Side-chain changes in a nanobody designed against a MIP18 family-like protein

The target is a MIP18 family-like domain-containing protein from Candidatus Woykebacteria, and the sequence used may represent one domain of it. Its site consists of a helical surface, where hydrophobic side chains lie among acidic ones, together with neighboring strand and loop residues. The binder is a 115-residue nanobody (VHH). None of the designs has been made or assayed; all structures and effects on binding are computed.

Target sequence: MTTAVTDTHVQRAISELQAVITERYPTATFDVTAGEDEPTAIHLRTTVDLDDPDEVLDLVIDRVLAFQVEQGIPVHVIPLRTPKRLAQLLKQTSAQQTPAALIGVDVQ

Starting nanobody sequence: EVQLVESGGGLVQAGESLRLSCAASGSTPNISYMGWYRQPPGKQREGVAAIASSGYKAYAESVKGRFAISKANAKNTVYLQMNSLRPEDTAVYYCKVFQRGTDYWGQGTQVTVSS

This is the structural model for those sequences.
């Protein structure tokens, strides 16, 4: 009947994670979605302007596991890089050189 | 990508012990956490125990003090020691690895605890 969207424990978990992340990464933005394979799972998609967005998960991993396992709150933090930063870097690079290996730079 | 091999399930009497293991192979760098989740008959899957790359261990309240999770880092293998088993622990137990934003699940192993 009533699902995770109206559950106060889920809402508090999401708000807590957002607050912790925003304190460290003030430009972070969020999108809360349900999992497609597991509709009861709640994904806190977190977009940050970092070279390594996995830093966000490292910051909160203990909290995420406490929510998921100890409290039974099925939240996941999914860290994402902003596309704008990547596009700007590509603009700067492309404007000045023949792109001998435009995408051949090592990626993670 | 990660492949998971689970073992250790079975049928036991209440009060007995079982040890589950889950070996991760393939491309295993940057695993954020590994753990055990279970699906009791007719219920949704629930967390049992997990261990983060930091070493932090989480346990469901219903298993705290009875179950212990551990990890053999050299083998990328996680273990769940299950002591003082109860009929309510009956479930399919799934190993999970979370790596770079993606869940990888084992195929599950049945644990049945009779009274």
């Amino acid at each position: 009947m009533t699902t995770a969207v109206t559950d106060t424990h889920v809402q508090r978990a999401i708000s807590e994670l957002q607050a912790v992340i925003t304190e460290r990464y003030p430009t972070a933005t969020f999108d809360v979605t349900a999992g497609e394979d597991e509709p009861t799972a709640i994904h806190l998609r977190t977009t940050v302007d970092l070279d390594d967005p996995d830093e966000v998960l490292d910051l909160v991993i203990d909290r995420v596991l406490a929510f998921q396992v100890e409290q039974g709150i099925p939240v996941h933090v999914i860290p994402l890089r902003t596309p704008k930063r990547l596009a700007q870097l590509l603009k700067q690079t492309s404007a000045q050189q023949t792109p001998a290996a435009l995408i051949g730079v090592d990626v993670q | 990508e990660v492949q998971l091999v689970e073992s250790g399930g079975g049928l036991v009497q209440a009060g007995e012990s079982l040890r589950l293991s889950c070996a991760a192979s393939g491309s295993t760098p940057n695993i954020s956490y590994m753990g055990w989740y279970r699906q009791p008959p007719g219920k949704q899957r629930e967390g049992v125990a997990a261990i983060a790359s930091s070493g932090y261990k989480a346990y469901a309240e219903s298993v705290k003090g009875r179950f212990a999770i551990s990890k053999a880092n050299a083998k990328n293998t996680v273990y769940l020691q299950m002591n003082s088993l109860r009929p309510e622990d009956t479930a399919v137990y799934y190993c999970k690895v979370f790596q770079r934003g993606t869940d990888y699940w084992g195929q599950g192993t049945q644990v049945t605890v009779s009274s």

Numbering runs sequentially along each chain and follows no antibody scheme. The nanobody initially meets the target through its three variable loops, CDR1, CDR2 and CDR3, and through framework Tyr37. Each step makes one change to the template, meaning the best design so far, which at the outset is the starting nanobody.

Step 1 is p.Tyr56Met, in CDR2. The template's tyrosine lies against target Asp62 and Leu65 and hydrogen-bonds to Glu70. The variant's predicted affinity is lower than the template's. Methionine retains only the Asp62 contact, and binder Ser54 loses its hydrogen bond to that same aspartate. A flexible thioether probably cannot replace a ring that covers Leu65 while presenting a hydroxyl to Glu70.

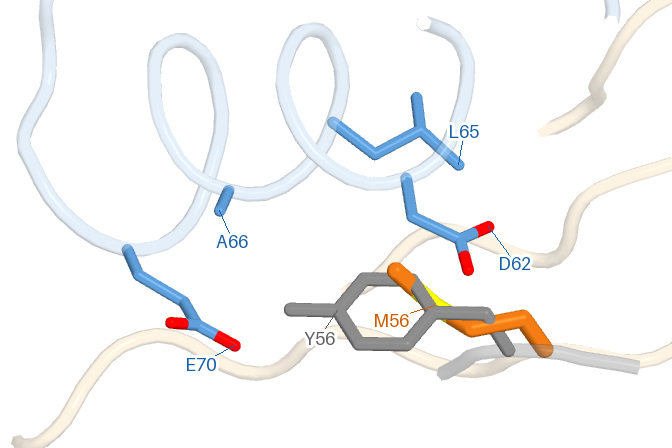
The p.Tyr56Met change beside target Asp62, Leu65, Ala66 and Glu70, with the old side chain in gray, the new one in orange and target residues in blue. These views use one predicted model apiece and draw its polar contacts as dashes; a bond that most other predictions lack is treated as absent in the text.

Step 2, p.Tyr56Trp, puts a larger ring in place of the same tyrosine, which touches target Asp62, Leu65 and Glu70. Built from the template, this variant is the weaker binder in the model. Tryptophan keeps the packing on Asp62 and Leu65 and reaches Ala66, but the Glu70 hydrogen bond is gone, as is that from binder Ser54 to Asp62. Extra aromatic surface apparently does not compensate for these polar interactions.

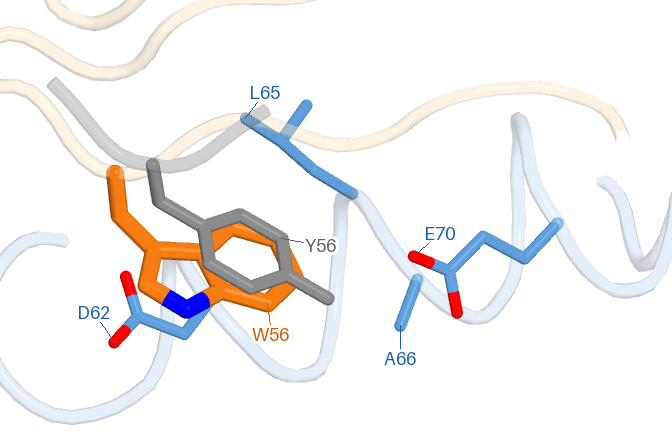
The p.Tyr56Trp change with target Asp62, Leu65, Ala66 and Glu70.

Step 3 is p.Phe98Ser, in CDR3, where the phenylalanine rests on target Leu57 and Ile78. For binding to the target, the change is predicted to be detrimental. Serine makes no lasting contact, although binder Arg100 now lies against target Asp54 and forms a salt bridge with it. Leaving the hydrophobic patch uncovered seems to cost more than that ion pair returns.

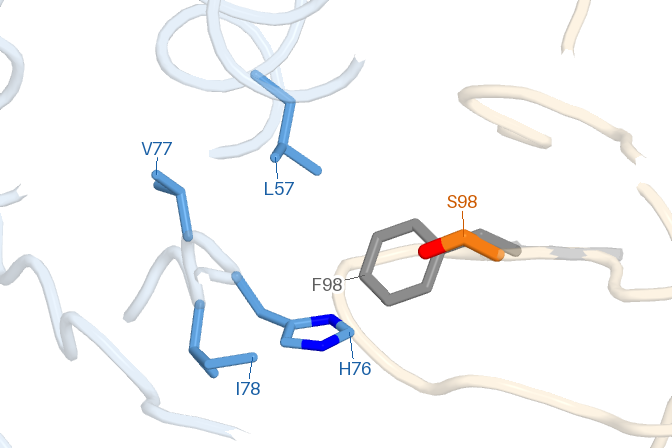
The p.Phe98Ser change with target Leu57, His76, Val77 and Ile78.

Step 4, p.Tyr33Lys, replaces a CDR1 tyrosine that covers target Ile61 and Leu65 and hydrogen-bonds to Gln68. The change sharply lowers computed affinity. No reliable bound arrangement emerges, so its contacts cannot be described. One plausible cause is the cost of placing a charged amine against the hydrophobic face of the helix.

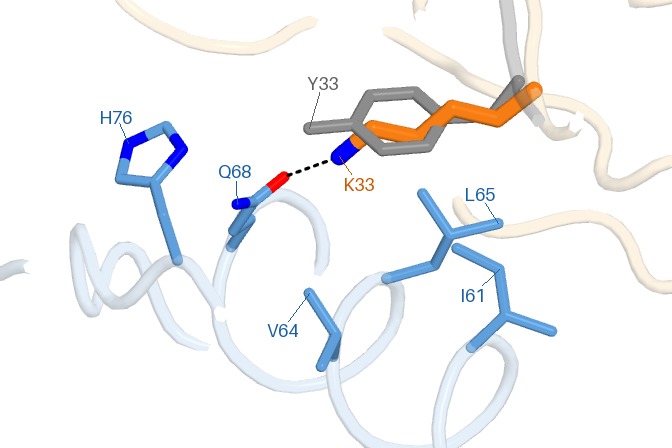
The p.Tyr33Lys change with target Ile61, Val64, Leu65, Gln68 and His76.

Step 5, p.Tyr56Arg, exchanges the tyrosine contacting target Asp62, Leu65 and Glu70 for a basic residue. Compared with the template, the variant appears to have lower affinity in the prediction. Arginine forms a salt bridge with Asp62 but gives up Leu65 and Glu70. Binder Ser54 also parts from Asp62, and Ala58 from Glu70, while binder Tyr33 and Lys96 gain contacts with target Gln68, and Phe98 with His76. Complementary charge seems a poor substitute for the tyrosine's fit.

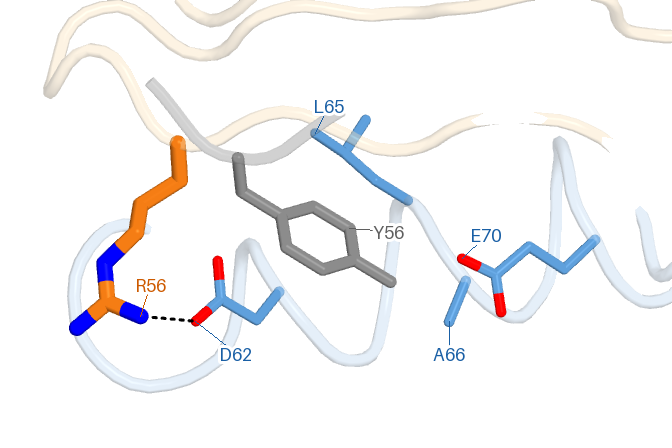
The p.Tyr56Arg change with target Asp62, Leu65, Ala66 and Glu70.

Step 6 is p.Arg100His, at a CDR3 arginine that only grazes target Asp54. The variant is predicted to be the stronger binder, and it becomes the template. Histidine hydrogen-bonds to Asp54. The shorter, less flexible side chain may hold a donor at the right distance more readily than arginine does.

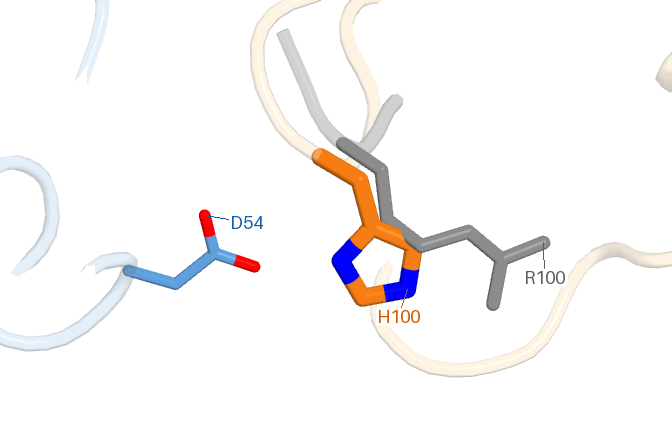
The p.Arg100His change with target Asp54.

Step 7, p.Ala58Val, enlarges a CDR2 alanine that sits against target Leu65, Val69 and Glu70. In the model, the change is strongly detrimental to binding. Valine touches the same residues, but binder Tyr56 loses its Leu65 contact and Glu70 hydrogen bond, and Ser54 its bond to Asp62. Binder Trp105 gains a contact with target Glu38. The branched side chain probably crowds a snug space and unsettles the rest of CDR2.

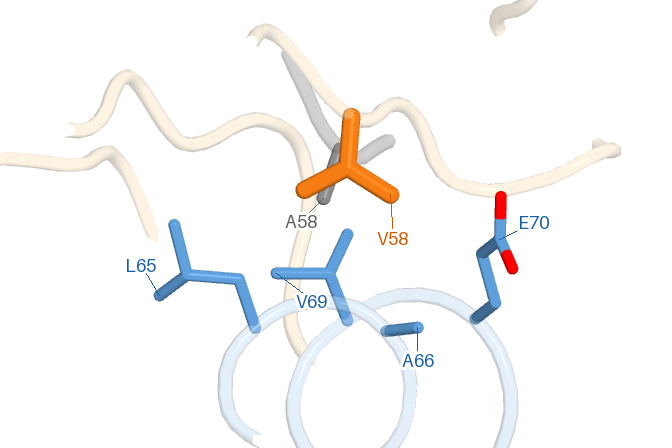
The p.Ala58Val change with target Leu65, Ala66, Val69 and Glu70.

Step 8 is p.Phe98Lys, again at the ring lying on target Leu57 and Ile78. This change lowers predicted affinity by a wide margin. Lysine still reaches Leu57 but not Ile78, and binder Tyr33 no longer hydrogen-bonds to target Gln68. As with serine, the ring's coverage is lost, and a charge near the hydrophobic patch may add a further penalty.

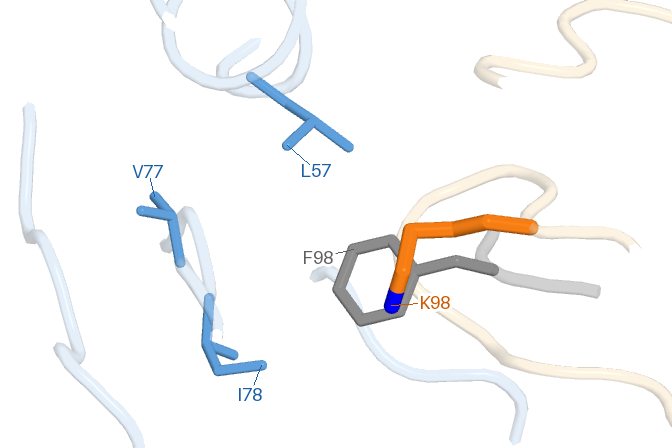
The p.Phe98Lys change with target Leu57, Val77 and Ile78.

Step 9, p.Tyr33Gly, removes the side chain that contacts target Ile61, Leu65 and Gln68. The variant's modelled affinity is about the same as that of the template, which is retained. Glycine has no persistent contact, and the interface rearranges. Binder Ser32 and Phe98 move onto target Ile61, and Ser32 hydrogen-bonds to Asp58, while Phe98 leaves Leu57 and Ile78, and Tyr56 leaves Leu65. Such repacking may offset the missing ring, suggesting that lysine's difficulty here lies more in what it adds than in what it removes.

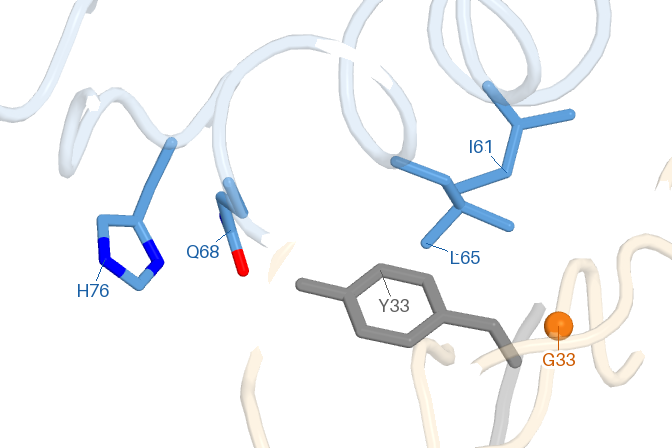
The p.Tyr33Gly change with target Ile61, Leu65, Gln68 and His76.

Step 10 is p.Asn30Arg, at a CDR1 asparagine with no stable target contact. Of variant and template, the variant is the stronger predicted binder, so Arg30 is carried forward alongside His100. The arginine forms salt bridges with target Asp52 and Asp58 and lies against Asp54. Its length and positive charge appear well suited to this acidic cluster, and no existing contact is sacrificed to reach it.

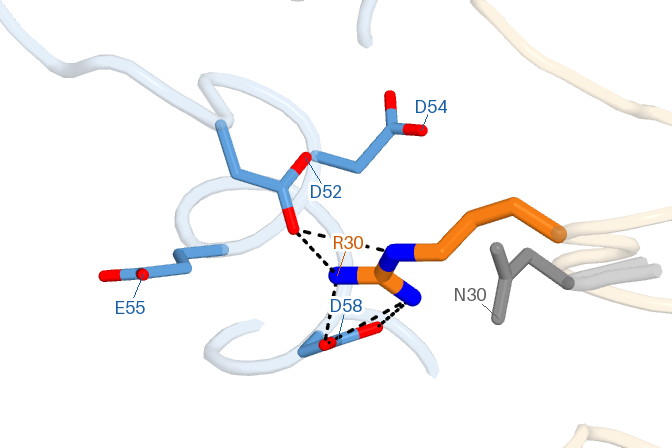
The p.Asn30Arg change with target Asp52, Asp54, Glu55 and Asp58.

Step 11 applies p.Ala58Val to the template that now carries Arg30, with the alanine still against target Leu65, Val69 and Glu70. The change is computed to be highly detrimental. Valine keeps those neighbors, but binder Ser54 again loses its bond to Asp62 and Tyr56 its contact with Leu65, while Arg30 slips off Asp54. The recurrence in a second background supports the inference that this position has little spare room.

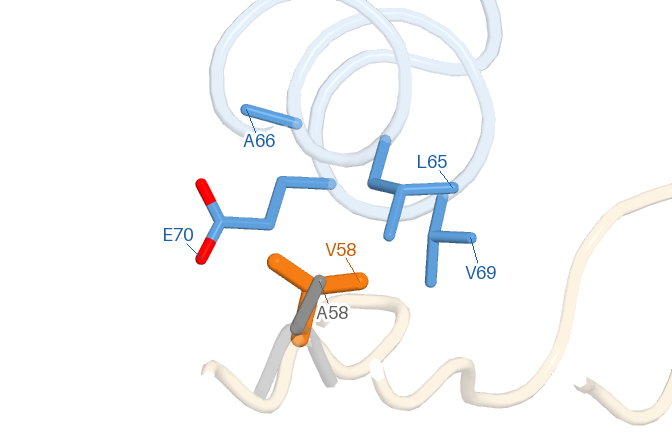
The p.Ala58Val change with target Leu65, Ala66, Val69 and Glu70.

Step 12, p.Ser32Leu, replaces a small CDR1 residue touching target Leu57. The change greatly reduces predicted affinity. Leucine contacts Asp54 as well as Leu57, but the hydrogen bond from binder Tyr33 to target Gln68 disappears. The added bulk may displace the loop, and it brings a nonpolar group up against a carboxylate.

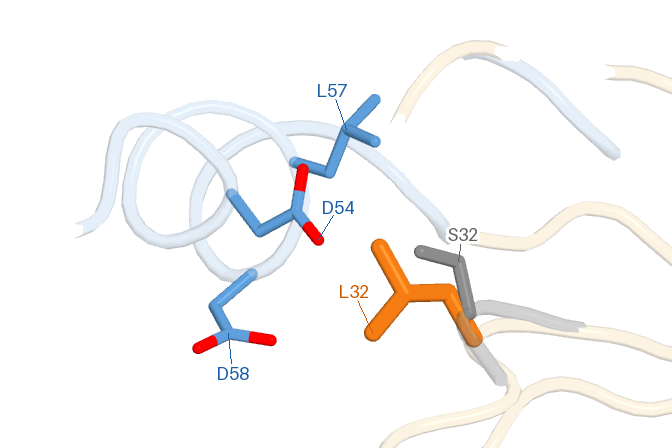
The p.Ser32Leu change with target Asp54, Leu57 and Asp58.

Step 13 is p.Asp103Thr, in CDR3, where the aspartate lies close to the likewise negative target Glu38. The variant's predicted affinity is higher than the template's, and Thr103 joins Arg30 and His100 in the new template. Threonine itself only brushes Glu38 and His76. Around it, binder Lys96 gains a hydrogen bond to target His76, Phe98 packs against that histidine, and Trp105 hydrogen-bonds to Glu38. Relief of charge repulsion probably lets this part of the nanobody settle closer.

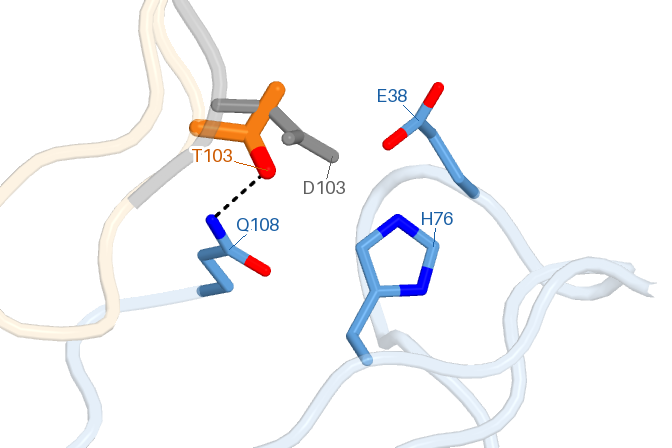
The p.Asp103Thr change with target Glu38, His76 and Gln108.

Step 14, p.Tyr33Gln, puts an amide in place of the ring that covers target Ile61 and Leu65 and bonds to Gln68. The resulting variant is expected to bind more weakly than the template. Glutamine reproduces these contacts, yet binder Tyr37 and Lys96 lose their hydrogen bonds to Gln68, and framework Arg45 loses a salt bridge it has in the template with target Glu38. Binder Phe98 gains contact with target His43, and Thr103 engages Glu38. Glutamine may disturb the network around Gln68 without allowing the repacking seen with glycine.

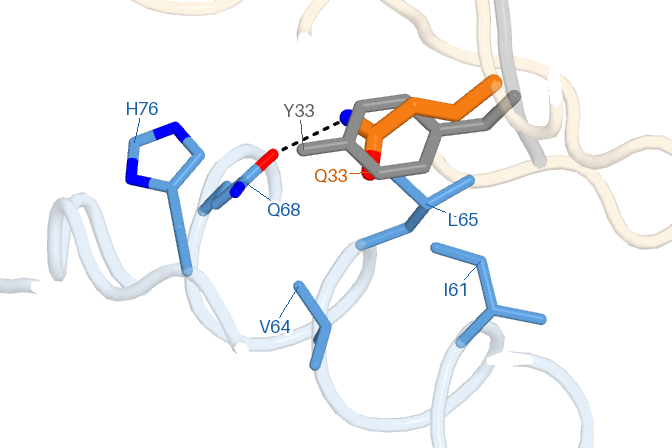
The p.Tyr33Gln change with target Ile61, Val64, Leu65, Gln68 and His76.

Step 15 is p.Ile51Leu, at a CDR2 residue in marginal contact with target Leu65. The change is roughly neutral for predicted binding and is not adopted. Leucine stays just as peripheral, which may explain why the swap is tolerated. Binder Arg45 and Trp105 lose their polar interactions with target Glu38, without an evident cost.

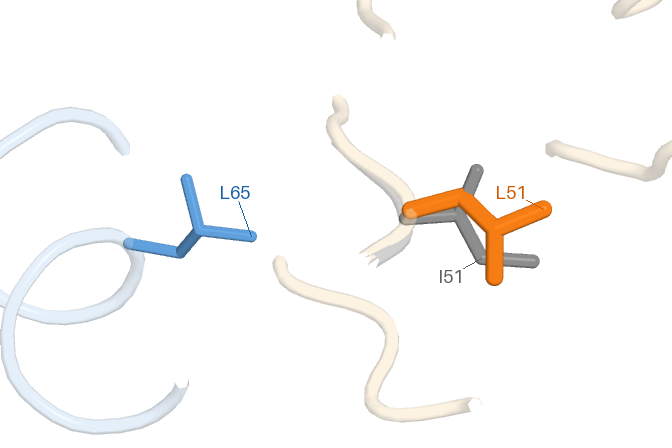
The p.Ile51Leu change with target Leu65.

Step 16, p.Tyr56Gly, deletes the side chain spanning target Asp62, Leu65 and Glu70. In the calculation, this lowers affinity substantially. Glycine scarcely reaches Asp62 or Leu65, and the losses extend to binder Ser32 with target Leu57, Tyr37 with Gln68, and Arg45 with Glu38, although Arg30 gains a salt bridge with Asp54. Taken with methionine, tryptophan and arginine, the result suggests that both the ring and the hydroxyl of Tyr56 help seat the nanobody.

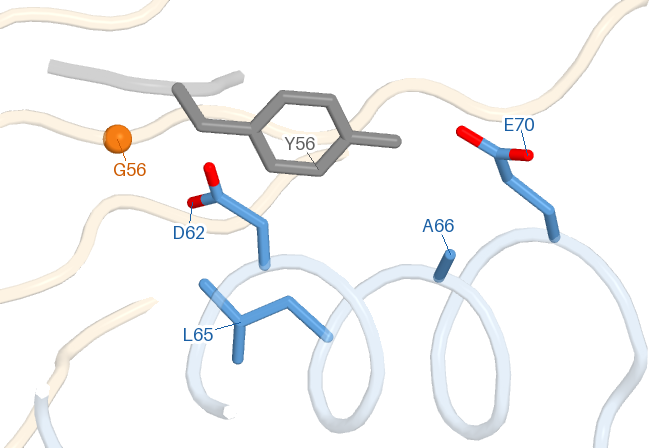
The p.Tyr56Gly change with target Asp62, Leu65, Ala66 and Glu70.

Step 17 is p.Ala52Tyr, at a CDR2 alanine whose methyl group meets target Ile61. Relative to the template, the variant has a far lower predicted affinity. The model cannot place it on the target with confidence. A tyrosine ring is presumably too large for a position so close to the helix, though no dependable structure shows this.

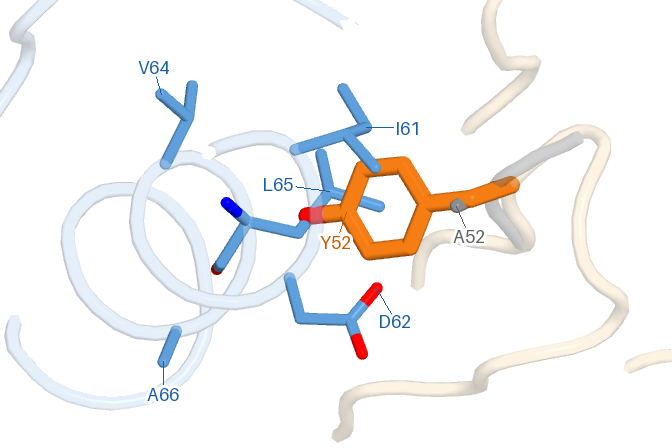
The p.Ala52Tyr variant laid onto the template's pose, with target Ile61, Asp62, Val64, Leu65 and Ala66.

Step 18, p.Gly101Leu, adds a side chain to a CDR3 glycine that skims target Ile78, Pro79 and Gln108. The variant is much the weaker binder in the prediction. Leucine rests on Pro79, but binder Tyr33 and Lys96 lose their hydrogen bonds to target Gln68, and Arg30 its packing against Asp54. The loop may need the small size or backbone freedom of glycine to lie properly.

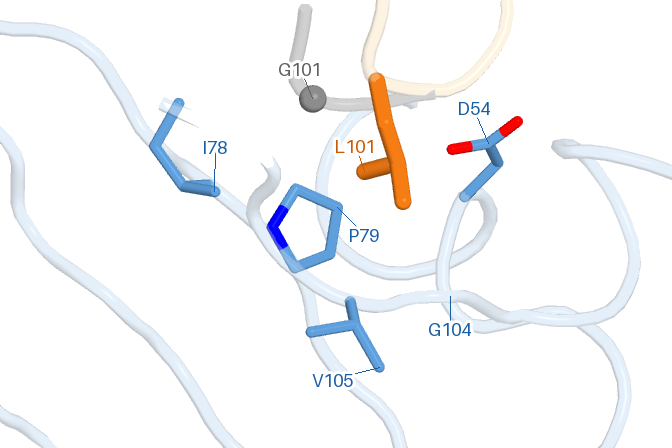
The p.Gly101Leu change with target Asp54, Ile78, Pro79, Gly104 and Val105.

Step 19 is p.Phe98Leu, at the ring that now contacts target Leu57, His76 and Ile78. For modelled binding, the change is detrimental. Leucine retains only Leu57. Binder Ser32 shifts from target Leu57 to Ile61, and the links from Tyr33 to Gln68 and from Arg45 to Glu38 are lost. Hydrophobic character alone seems insufficient, since leucine, like serine and lysine, fails to span the patch.

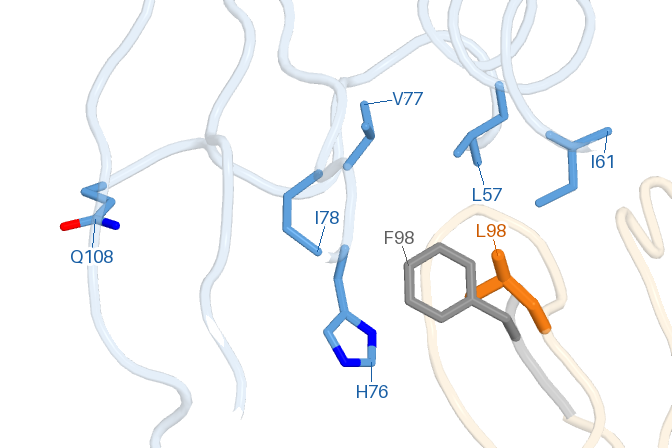
The p.Phe98Leu change with target Leu57, Ile61, His76, Val77, Ile78 and Gln108.

The best design overall is the template established at step 13, p.Asn30Arg/p.Arg100His/p.Asp103Thr. It is predicted to bind far better than the starting nanobody, and its interface is modelled with confidence.

Final nanobody sequence: EVQLVESGGGLVQAGESLRLSCAASGSTPRISYMGWYRQPPGKQREGVAAIASSGYKAYAESVKGRFAISKANAKNTVYLQMNSLRPEDTAVYYCKVFQHGTTYWGQGTQVTVSS

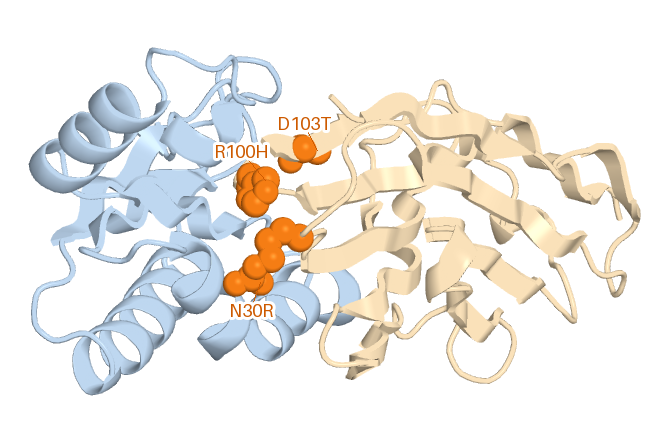
The whole final complex, with the target in pale blue, the nanobody in pale orange and the side chains that differ from the start as orange spheres.

For this target, the predictions favor a closely fitted core with well-matched polar residues at its edges. Binder Tyr56, covering target Leu65 and bonding to Glu70, and Phe98, spanning Leu57, His76 and Ile78, are preferred over every replacement tried. Binder Tyr33 covers target Ile61 and Leu65 and joins Tyr37 and Lys96 in bonding to Gln68, although glycine at position 33 does about as well in an earlier template. Small residues are favored at binder positions 32, 52, 58 and 101, and Ser54 supplies a hydrogen bond to target Asp62.

At the acidic edges, the predictions favor arginine at binder position 30 to reach target Asp52 and Asp58, histidine at 100 to bond to Asp54, and an uncharged residue such as threonine at 103 near Glu38, which Arg45 and Trp105 engage. They disfavor bulk at the small positions, lysine on the hydrophobic patches and negative charge beside Glu38. Positive charge is not a general remedy, since arginine is preferred at position 30 but not at 56 or 100; its value appears to depend on where it sits and what it displaces.